The surface this nanobody covers is a patch of helix, strand and loop, mostly toward the C-terminal end of its target, with greasy side chains lying among charged and polar ones. The target is 2-amino-4-hydroxy-6-hydroxymethyldihydropteridine diphosphokinase from Bacillaceae, an enzyme of folate synthesis. All structures and outcomes here are computed predictions, not laboratory measurements.

The target sequence: MKPRVFIALGANIPPKNHYLNEALRKLEADTSIKMIHQSSVYETAPVGYTDQDYFLNMVAEVETVYTPEELLTACQSIEQSLGRRRTIKNGPRTIDLDLLIYGNETVKTEQLTIPHPRMKERAFVLVPLAEIDASIEIDGKQVWEYVNKLSQEELADVRKRETD

The starting nanobody: EVQLVESGGGLVQAGGSLRLSCAASGSTFRSLIMRWYRQAPGKQRELVASIFFKGETDYVDSVKGRFTISRDNAENTLYLQMNSLKPEDTAVYYCWDFPLTSSGGGYWGQGTQVTVSS

Predicted complex (target, then binder):
């Protein structure tokens, strides 16, 4: 059985929908990656930020022949191709791609930790992931169990965006 | 805007039952999760039960086996069946709905009082 793989996408530099869509297109264009499911796009407040900037967040489920490390490299290449905000030296990336889950594998290297170390506490990851499949297991518990531990305040920071 | 109206609270003898309802109006969207919370005098509001859009449920330990959360998707109504009520269940019960919309996350009802006499 091919491993189920989940990638979080986040964009906070306008035009945010453009960067999300380009990242999805580049993932699908890679012949070693097959897009299986996409969550809705959500507006979320950045962790530790005031109420003036929001991220767009979503999760994609893929299948791939890449190893976890090869997939990381592919995601980093996509991030690089979409660049950074040009007017600020070392400015924020236009898109972030984070590997969340790679089948049942546990990976702990300097560059990669899977399952993603902070996903179990992040509504902006858990809500889109639960939209795709709330029964996915992470460390012996299902995603909906982690969503159930989030406070109403944490959940309220994540709002589904209507499509264009 | 989503508005939530709870009903079904009241005074009941210990060991008795009540069924709470929470009707959502003005909404055409699908909720990811709905919850019941309760707040006793002088205490923090606490989670009682959750139900996900696919029907998965969870409960705080103190109500497991006594309370049942359910929803009617056609009526967009959330229920809490409360059996074997104890004086410790006395609280204002709040419905909370997390509809996936751009208008601001979760919505609270105004609450309904449940009083369990010994």
């Amino acid at each position: 059985m091919k491993p189920r793989v989940f990638i979080a996408l986040g964009a906070n530099i306008p035009p945010k929908n453009h960067y999300l869509n380009e990242a999805l297109r580049k993932l699908e264009a890679d012949t070693s990656i097959k897009m299986i499911h996409q969550s809705s796009v959500y507006e979320t407040a950045p962790v530790g930020y005031t109420d003036q900037d929001y991220f767009l967040n979503m999760v994609a489920e893929v299948e791939t022949v890449y190893t976890p490390e090869e997939l990381l490299t592919a995601c980093q290449s996509i991030e690089q191709s979409l660049g950074r905000r040009r007017t600020i030296k070392n400015g924020p990336r236009t898109i972030d791609l984070d590997l969340l889950i790679y089948g049942n594998e546990t990976v702990k290297t300097e560059q990669l930790t899977i399952p993603h170390p902070r996903m179990k506490e992040r509504a902006f990851v858990l809500v889109p992931l639960a939209e795709i499949d709330a029964s996915i297991e992470i460390d012996g518990k299902q995603v909906w169990e982690y969503v159930n531990k989030l406070s109403q305040e944490e959940l309220a920071d994540v709002r589904k965006r209507e499509t264009d | 805007e989503v508005q939530l109206v709870e009903s079904g609270g009241g005074l009941v003898q210990a060991g008795g039952s009540l069924r709470l309802s929470c009707a959502a109006s003005g909404s055409t969207f699908r909720s990811l999760i709905m919850r019941w919370y309760r707040q006793a005098p002088g205490k923090q509001r606490e989670l009682v039960a959750s139900i996900f859009f696919k029907g998965e449920t969870d409960y705080v330990d103190s109500v497991k086996g006594r309370f049942t959360i359910s929803r009617d998707n056609a009526e967009n109504t959330l229920y809490l069946q409360m059996n074997s009520l104890k004086p410790e269940d006395t609280a204002v019960y709040y419905c909370w709905d997390f509809p996936l919309t751009s208008s601001g996350g979760g919505y609270w009802g105004q609450g309904t009082q449940v009083t369990v006499s010994s």

Residues are numbered sequentially along each chain, without an antibody numbering scheme. Each design is built on the best one so far, the baseline, and compared with it. The starting nanobody is the first baseline, and the model cannot place it reliably on the target.

The first design combines E56Q in CDR2 with F98Y in CDR3, and it scores above the start. A defined pose appears, with the binder's Q56 lying against the target's W144. Y98 rests on the target's V127 and L155 and hydrogen-bonds to the backbone of L155 and V158. Tyrosine offers both a ring and a hydroxyl, which plausibly suits this mixed surface, but the changes arrive together and neither can take the credit alone. Both enter the baseline.

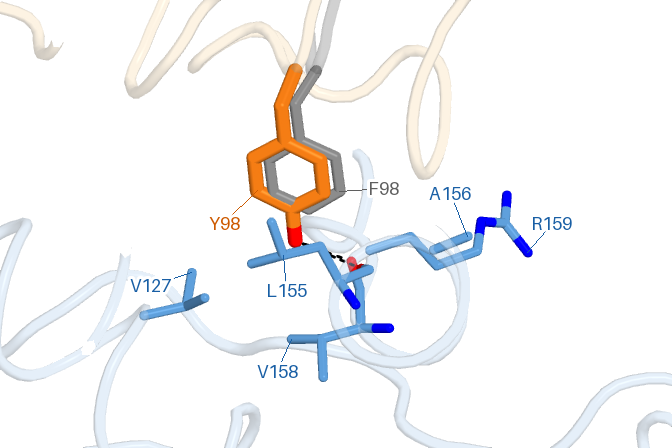
F98Y beside V127, L155 and V158, with the old side chain gray, the new one orange and target residues blue. Each close-up shows one of several predicted models, with close polar atoms joined by dashes; some don't hold up in repeat predictions, and the text doesn't count them.

F53R, in CDR2, scores about level with the baseline. The phenylalanine has no consistent contact with the target, and the arginine only grazes the target's E131. Elsewhere, the binder's D58 settles against W144 while its R35 loses a hydrogen bond to the backbone of N148. Gain and loss may cancel, and F53 stays.

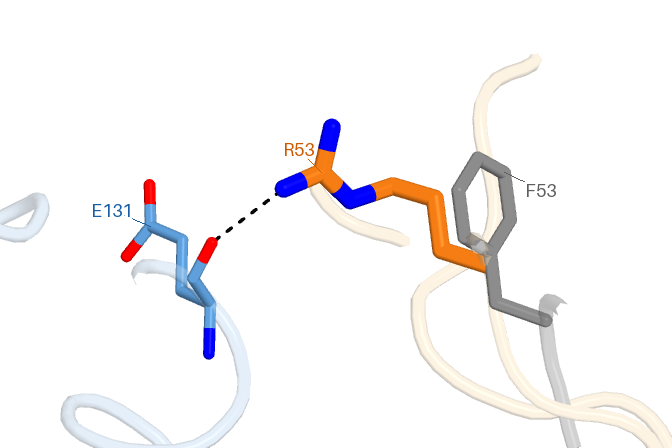
F53R with the target's E131.

Pairing F52L in CDR2 with L100I in CDR3 scores below the baseline. F52 lies against the target's W144 and V147, whereas leucine keeps only W144. L100 makes a backbone hydrogen bond to the target's K160, which isoleucine gives up for light contact with Y42 and E131. Either loss could be responsible, and neither change is kept.

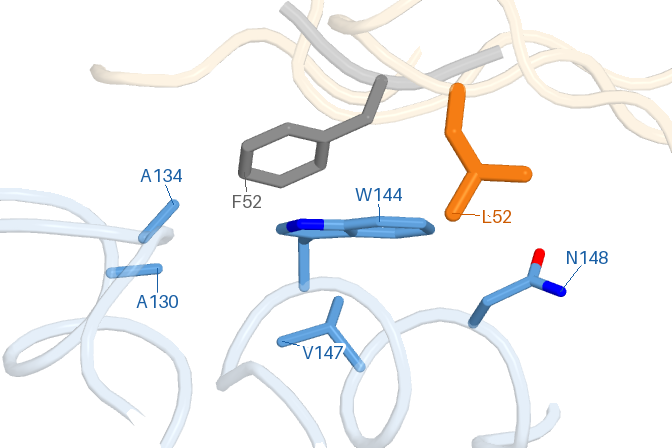
F52L near the target's W144, V147 and N148.

With G104D and G105Y in CDR3, the design scores far below the baseline. Both glycines brush the target's R159, and G105 also skims L155, A156 and V158. After the changes there is no reliable pose. The loop may need glycine's small size or flexibility here, though this pair cannot show which position matters more.

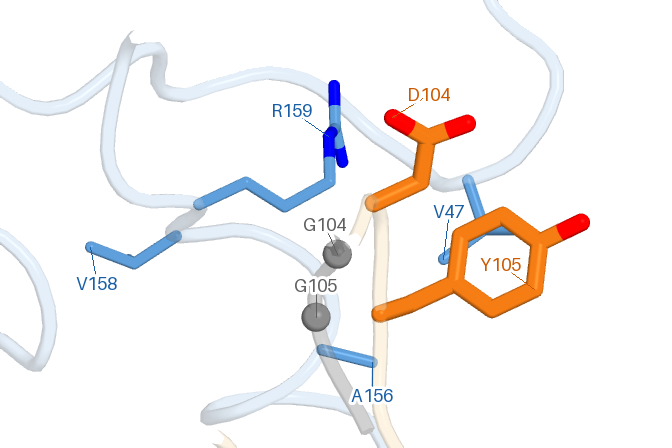
G104D and G105Y near the target's A156, V158 and R159.

W96Y, also in CDR3, scores below the baseline. Tryptophan covers both Q152 and L155 of the target, while tyrosine holds only L155. The larger double ring seems to be what spans them, so W96 remains.

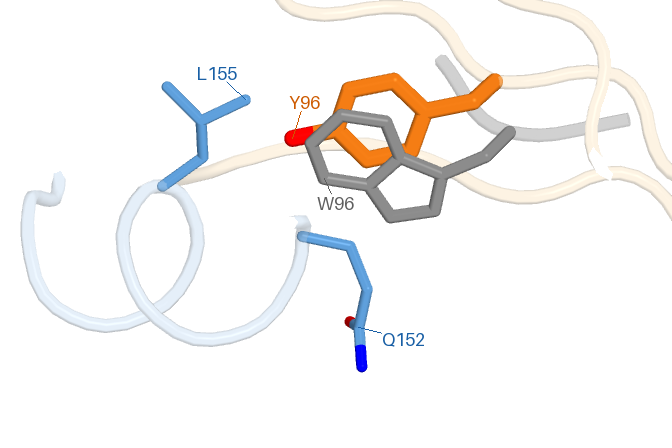
W96Y with the target's Q152 and L155.

I33V in CDR1 scores much the same as the baseline. Isoleucine lightly touches the target's V147, N148 and L155. Valine, a carbon shorter, has no lasting contact, although the neighboring L32 now rests on the target's A130. Those faint isoleucine contacts appear to contribute little, and the baseline is unchanged.

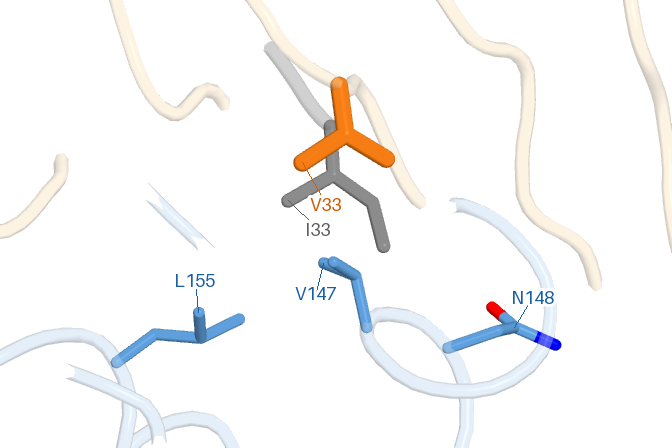
I33V near the target's V147, N148 and L155.

L100Y also scores on a par with the baseline. The backbone hydrogen bond to the target's K160 gives way to packing against the same residue. An aromatic ring can lie along the carbon chain of a lysine, so this may be an even trade. Leucine stays.

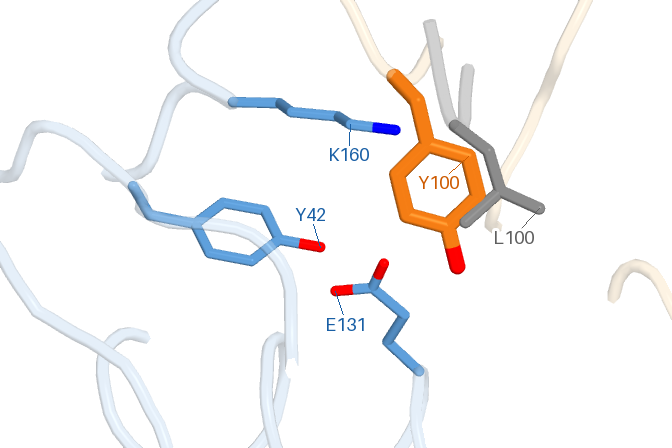
L100Y among the target's Y42, E131 and K160.

D58A, in CDR2, scores above the baseline. Aspartate only grazes the target's N148, and alanine grazes N148 and W144. Farther away, the binder's L100 comes to rest against E131. A charged group is costly to shield from water without a partner, so replacing it with a methyl may relieve a penalty at the edge of the interface. A58 joins Q56 and Y98 in the baseline.

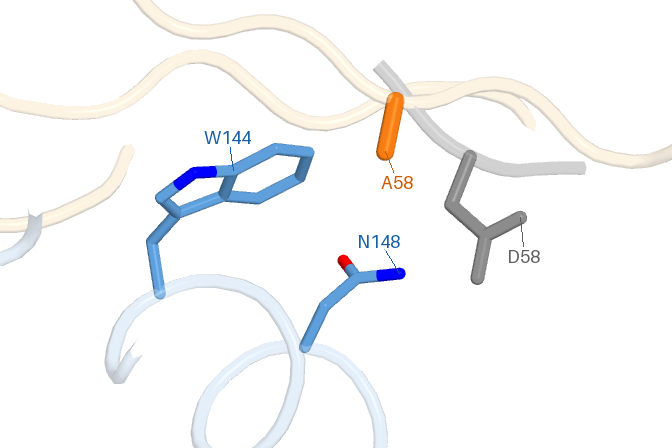
D58A beside the target's W144 and N148.

Y98M scores far below this new baseline. Tyrosine rests on the target's V127 and L155 and bonds to the backbone of L155 and V158, but with methionine the model finds no convincing placement. Methionine is hydrophobic yet has neither a rigid ring nor a hydroxyl, which suggests that greasiness alone is not enough here.

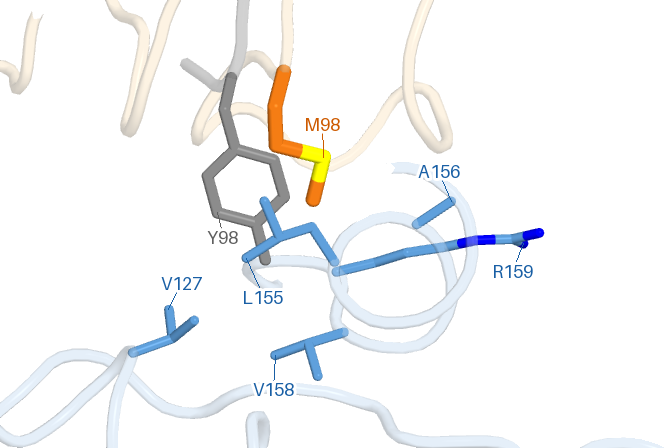
Y98M near the target's V127, L155 and V158.

Together, T101D and G105D in CDR3 score far below the baseline. T101 lightly touches the target's K160, and G105 skims L155, A156, V158 and R159. With the aspartates, the pose becomes uncertain. Although R159 and K160 are positively charged, adding acids nearby does not pay off in this pair. Crowding at position 105 is one possible cause, but the two changes cannot be separated.

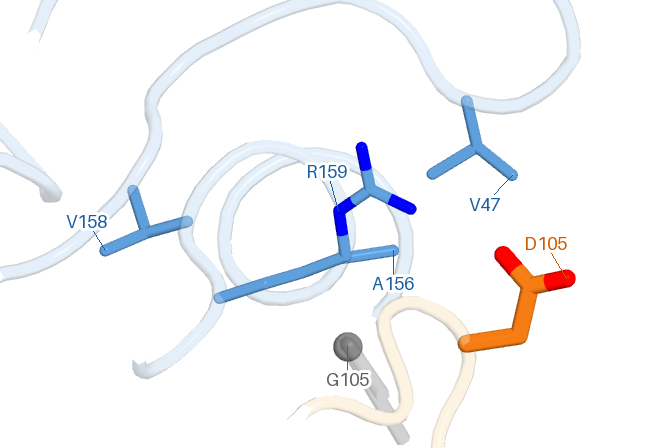
G105D near the target's A156, V158 and R159.

A58S scores below the baseline. In place of alanine's slight contact with the target's W144 and N148, serine makes a hydrogen bond to N148. The binder's S102 also gains contact with E162, while L100 loses its hold on E131. An extra hydrogen bond is no guarantee of improvement: alanine has now outscored both aspartate and serine, suggesting that this spot prefers a small nonpolar group.

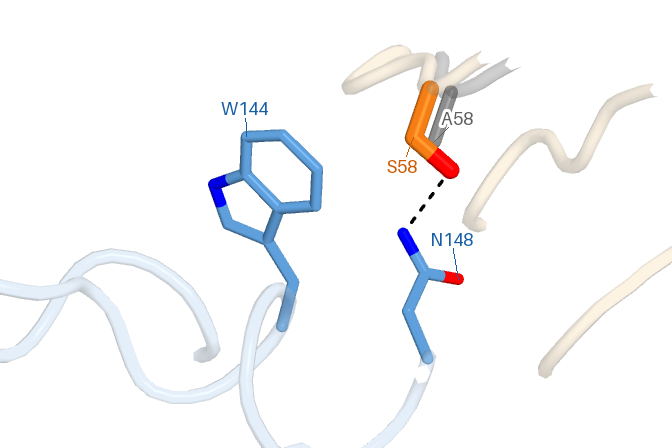
A58S beside the target's W144 and N148.

On its own, F52L scores far below the baseline. Phenylalanine's contacts with the target's W144 and V147 give way to a complex the model cannot settle. The baseline differs from that of the earlier paired test, but both results suggest that leucine is a poor substitute for a broad, flat ring against this helix.

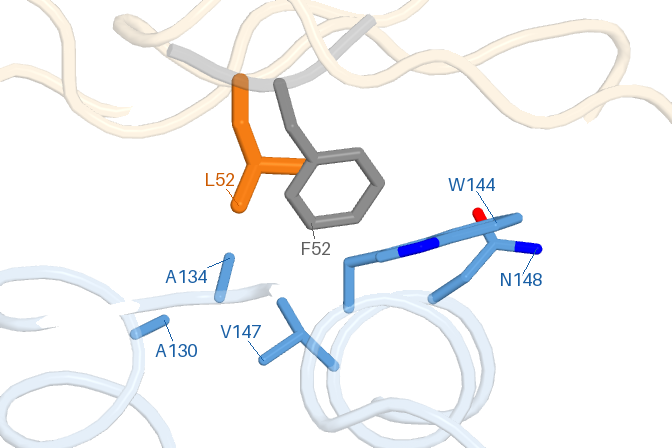
F52L near the target's W144, V147 and N148.

Q56V scores far below the baseline too. Both glutamine and valine lie against the target's W144, so the contacts do not explain the drop. Glutamine's length or its neutral amide may matter, and it stays.

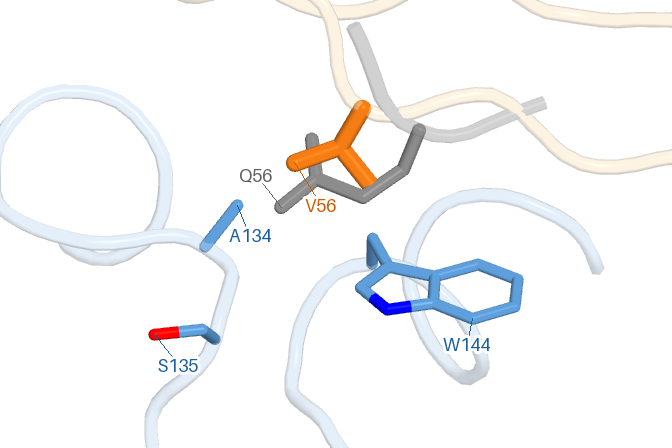
Q56V with the target's A134, S135 and W144.

For R35S in CDR1, the design scores far below the baseline. Arginine hydrogen-bonds to the target's backbone at V147, N148 and L150, where a helix ends and carbonyl oxygens are typically free to accept donors. Serine makes no steady contact, probably because it is too short. New packing between the binder's A58 and W144 does not make up the difference.

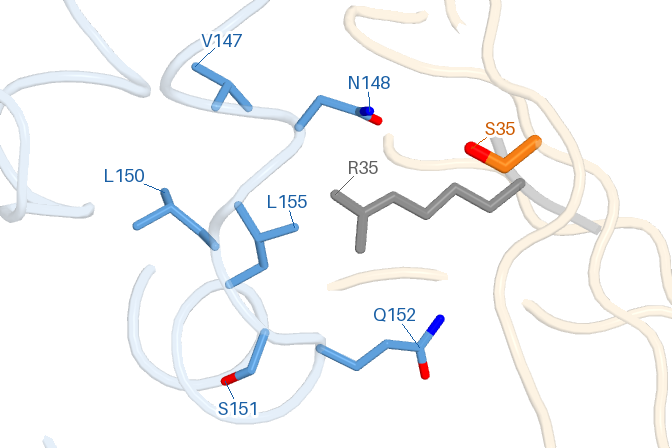
R35S near the target's V147, N148 and L150.

F53R, now tried with A58 in place, scores above the baseline. Where phenylalanine has no stable contact, arginine hydrogen-bonds to the backbone of the target's E131. CDR3 adjusts as well: Y98 gains packing against Y42 while giving up its packing and hydrogen bond at L155, and G104 forms a backbone-to-backbone hydrogen bond with K160. The same change was neutral alongside D58, so its value appears to depend on its surroundings. R53 enters the baseline.

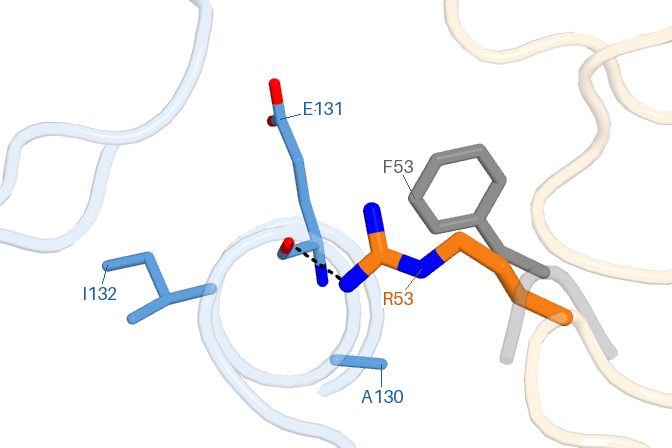
F53R beside the target's A130, E131 and I132.

L32I in CDR1 combined with Y98N scores far below the baseline, and the nanobody shifts on the target. L32 rests on the target's A130, whereas isoleucine only brushes it and Y42, V127 and E131. Asparagine replaces tyrosine's contacts with Y42, V127 and V158 by a hydrogen bond to the backbone of L155. The binder's Y37 gains a bond to Q152, but R53 and L100 let go of E131, and L100 loses its bond to K160. Losing the ring is a plausible cause, given Y98M, though L32I may share the blame.

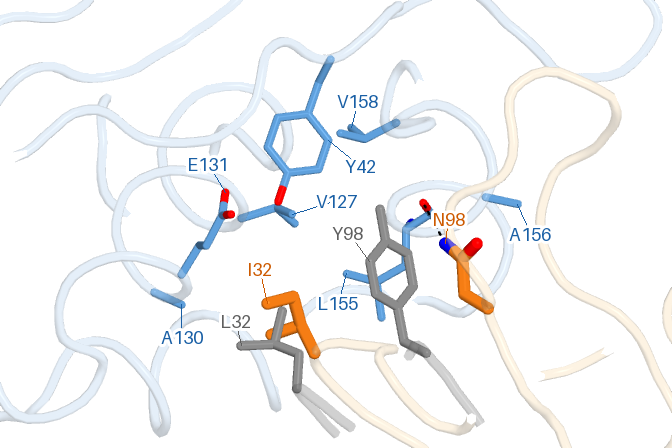
Y98N and L32I near the target's Y42, V127, A130 and V158.

G105S scores below the baseline. Glycine only skims the target from L155 to R159, while serine packs against A156 and R159 and hydrogen-bonds to the backbone of A156. The binder's A58 also settles onto W144. These added contacts do not account for the decline. Every design that replaces G105 loses ground, so the loop may need a shape that glycine adopts most easily.

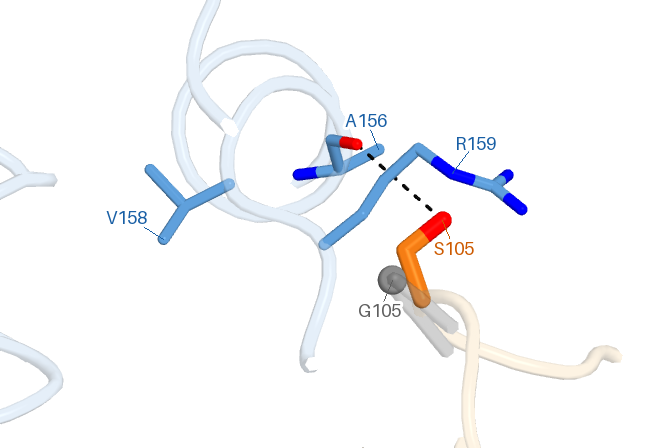
G105S beside the target's A156, V158 and R159.

The best design overall carries F53R, E56Q, D58A and F98Y. It scores far above the start, though its predicted interface is only moderately confident.

Its sequence: EVQLVESGGGLVQAGGSLRLSCAASGSTFRSLIMRWYRQAPGKQRELVASIFRKGQTAYVDSVKGRFTISRDNAENTLYLQMNSLKPEDTAVYYCWDYPLTSSGGGYWGQGTQVTVSS

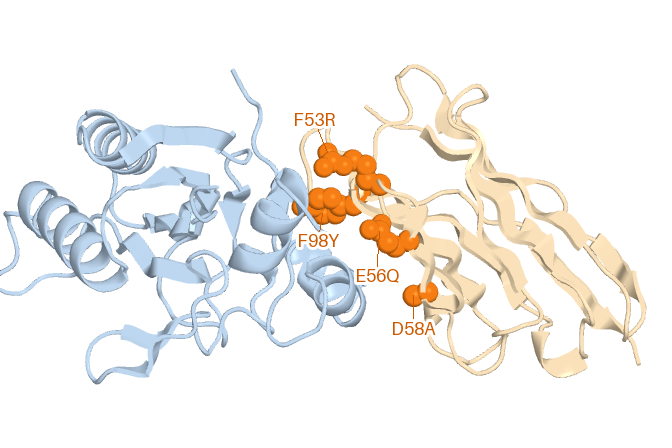
The final complex, with the target pale blue, the binder pale orange and side chains that differ from the start as orange spheres.

On this target, the predictions favor aromatic rings on the hydrophobic patches: the binder's F52 against W144 and V147, W96 across Q152 and L155, and Y98 against Y42 and V127, with a hydrogen bond to the backbone of V158. They also favor long hydrogen-bond donors that reach the target's backbone, R35 at N148 and L150 and, with A58 present, R53 at E131. Beside W144, glutamine is preferred at binder position 56 and alanine at 58.

CDR3 runs along the target's K160, bonding to it through the backbones of L100 and G104, while S103 meets E162. The binder's L32 against A130, S50 at N148, and framework residues Y37 and W108 against Q152 complete the modelled interface, though none is tested alone. Positions 33 and 100 tolerate valine and tyrosine, respectively.

The predictions argue against shrinking or removing the key rings, shortening R35 or Q56, and giving G105 a side chain. Aspartates at 101 and 104 also fare badly, but only alongside a change at 105. A new hydrogen bond, as the serines at 58 and 105 show, is not by itself a reason to expect tighter binding.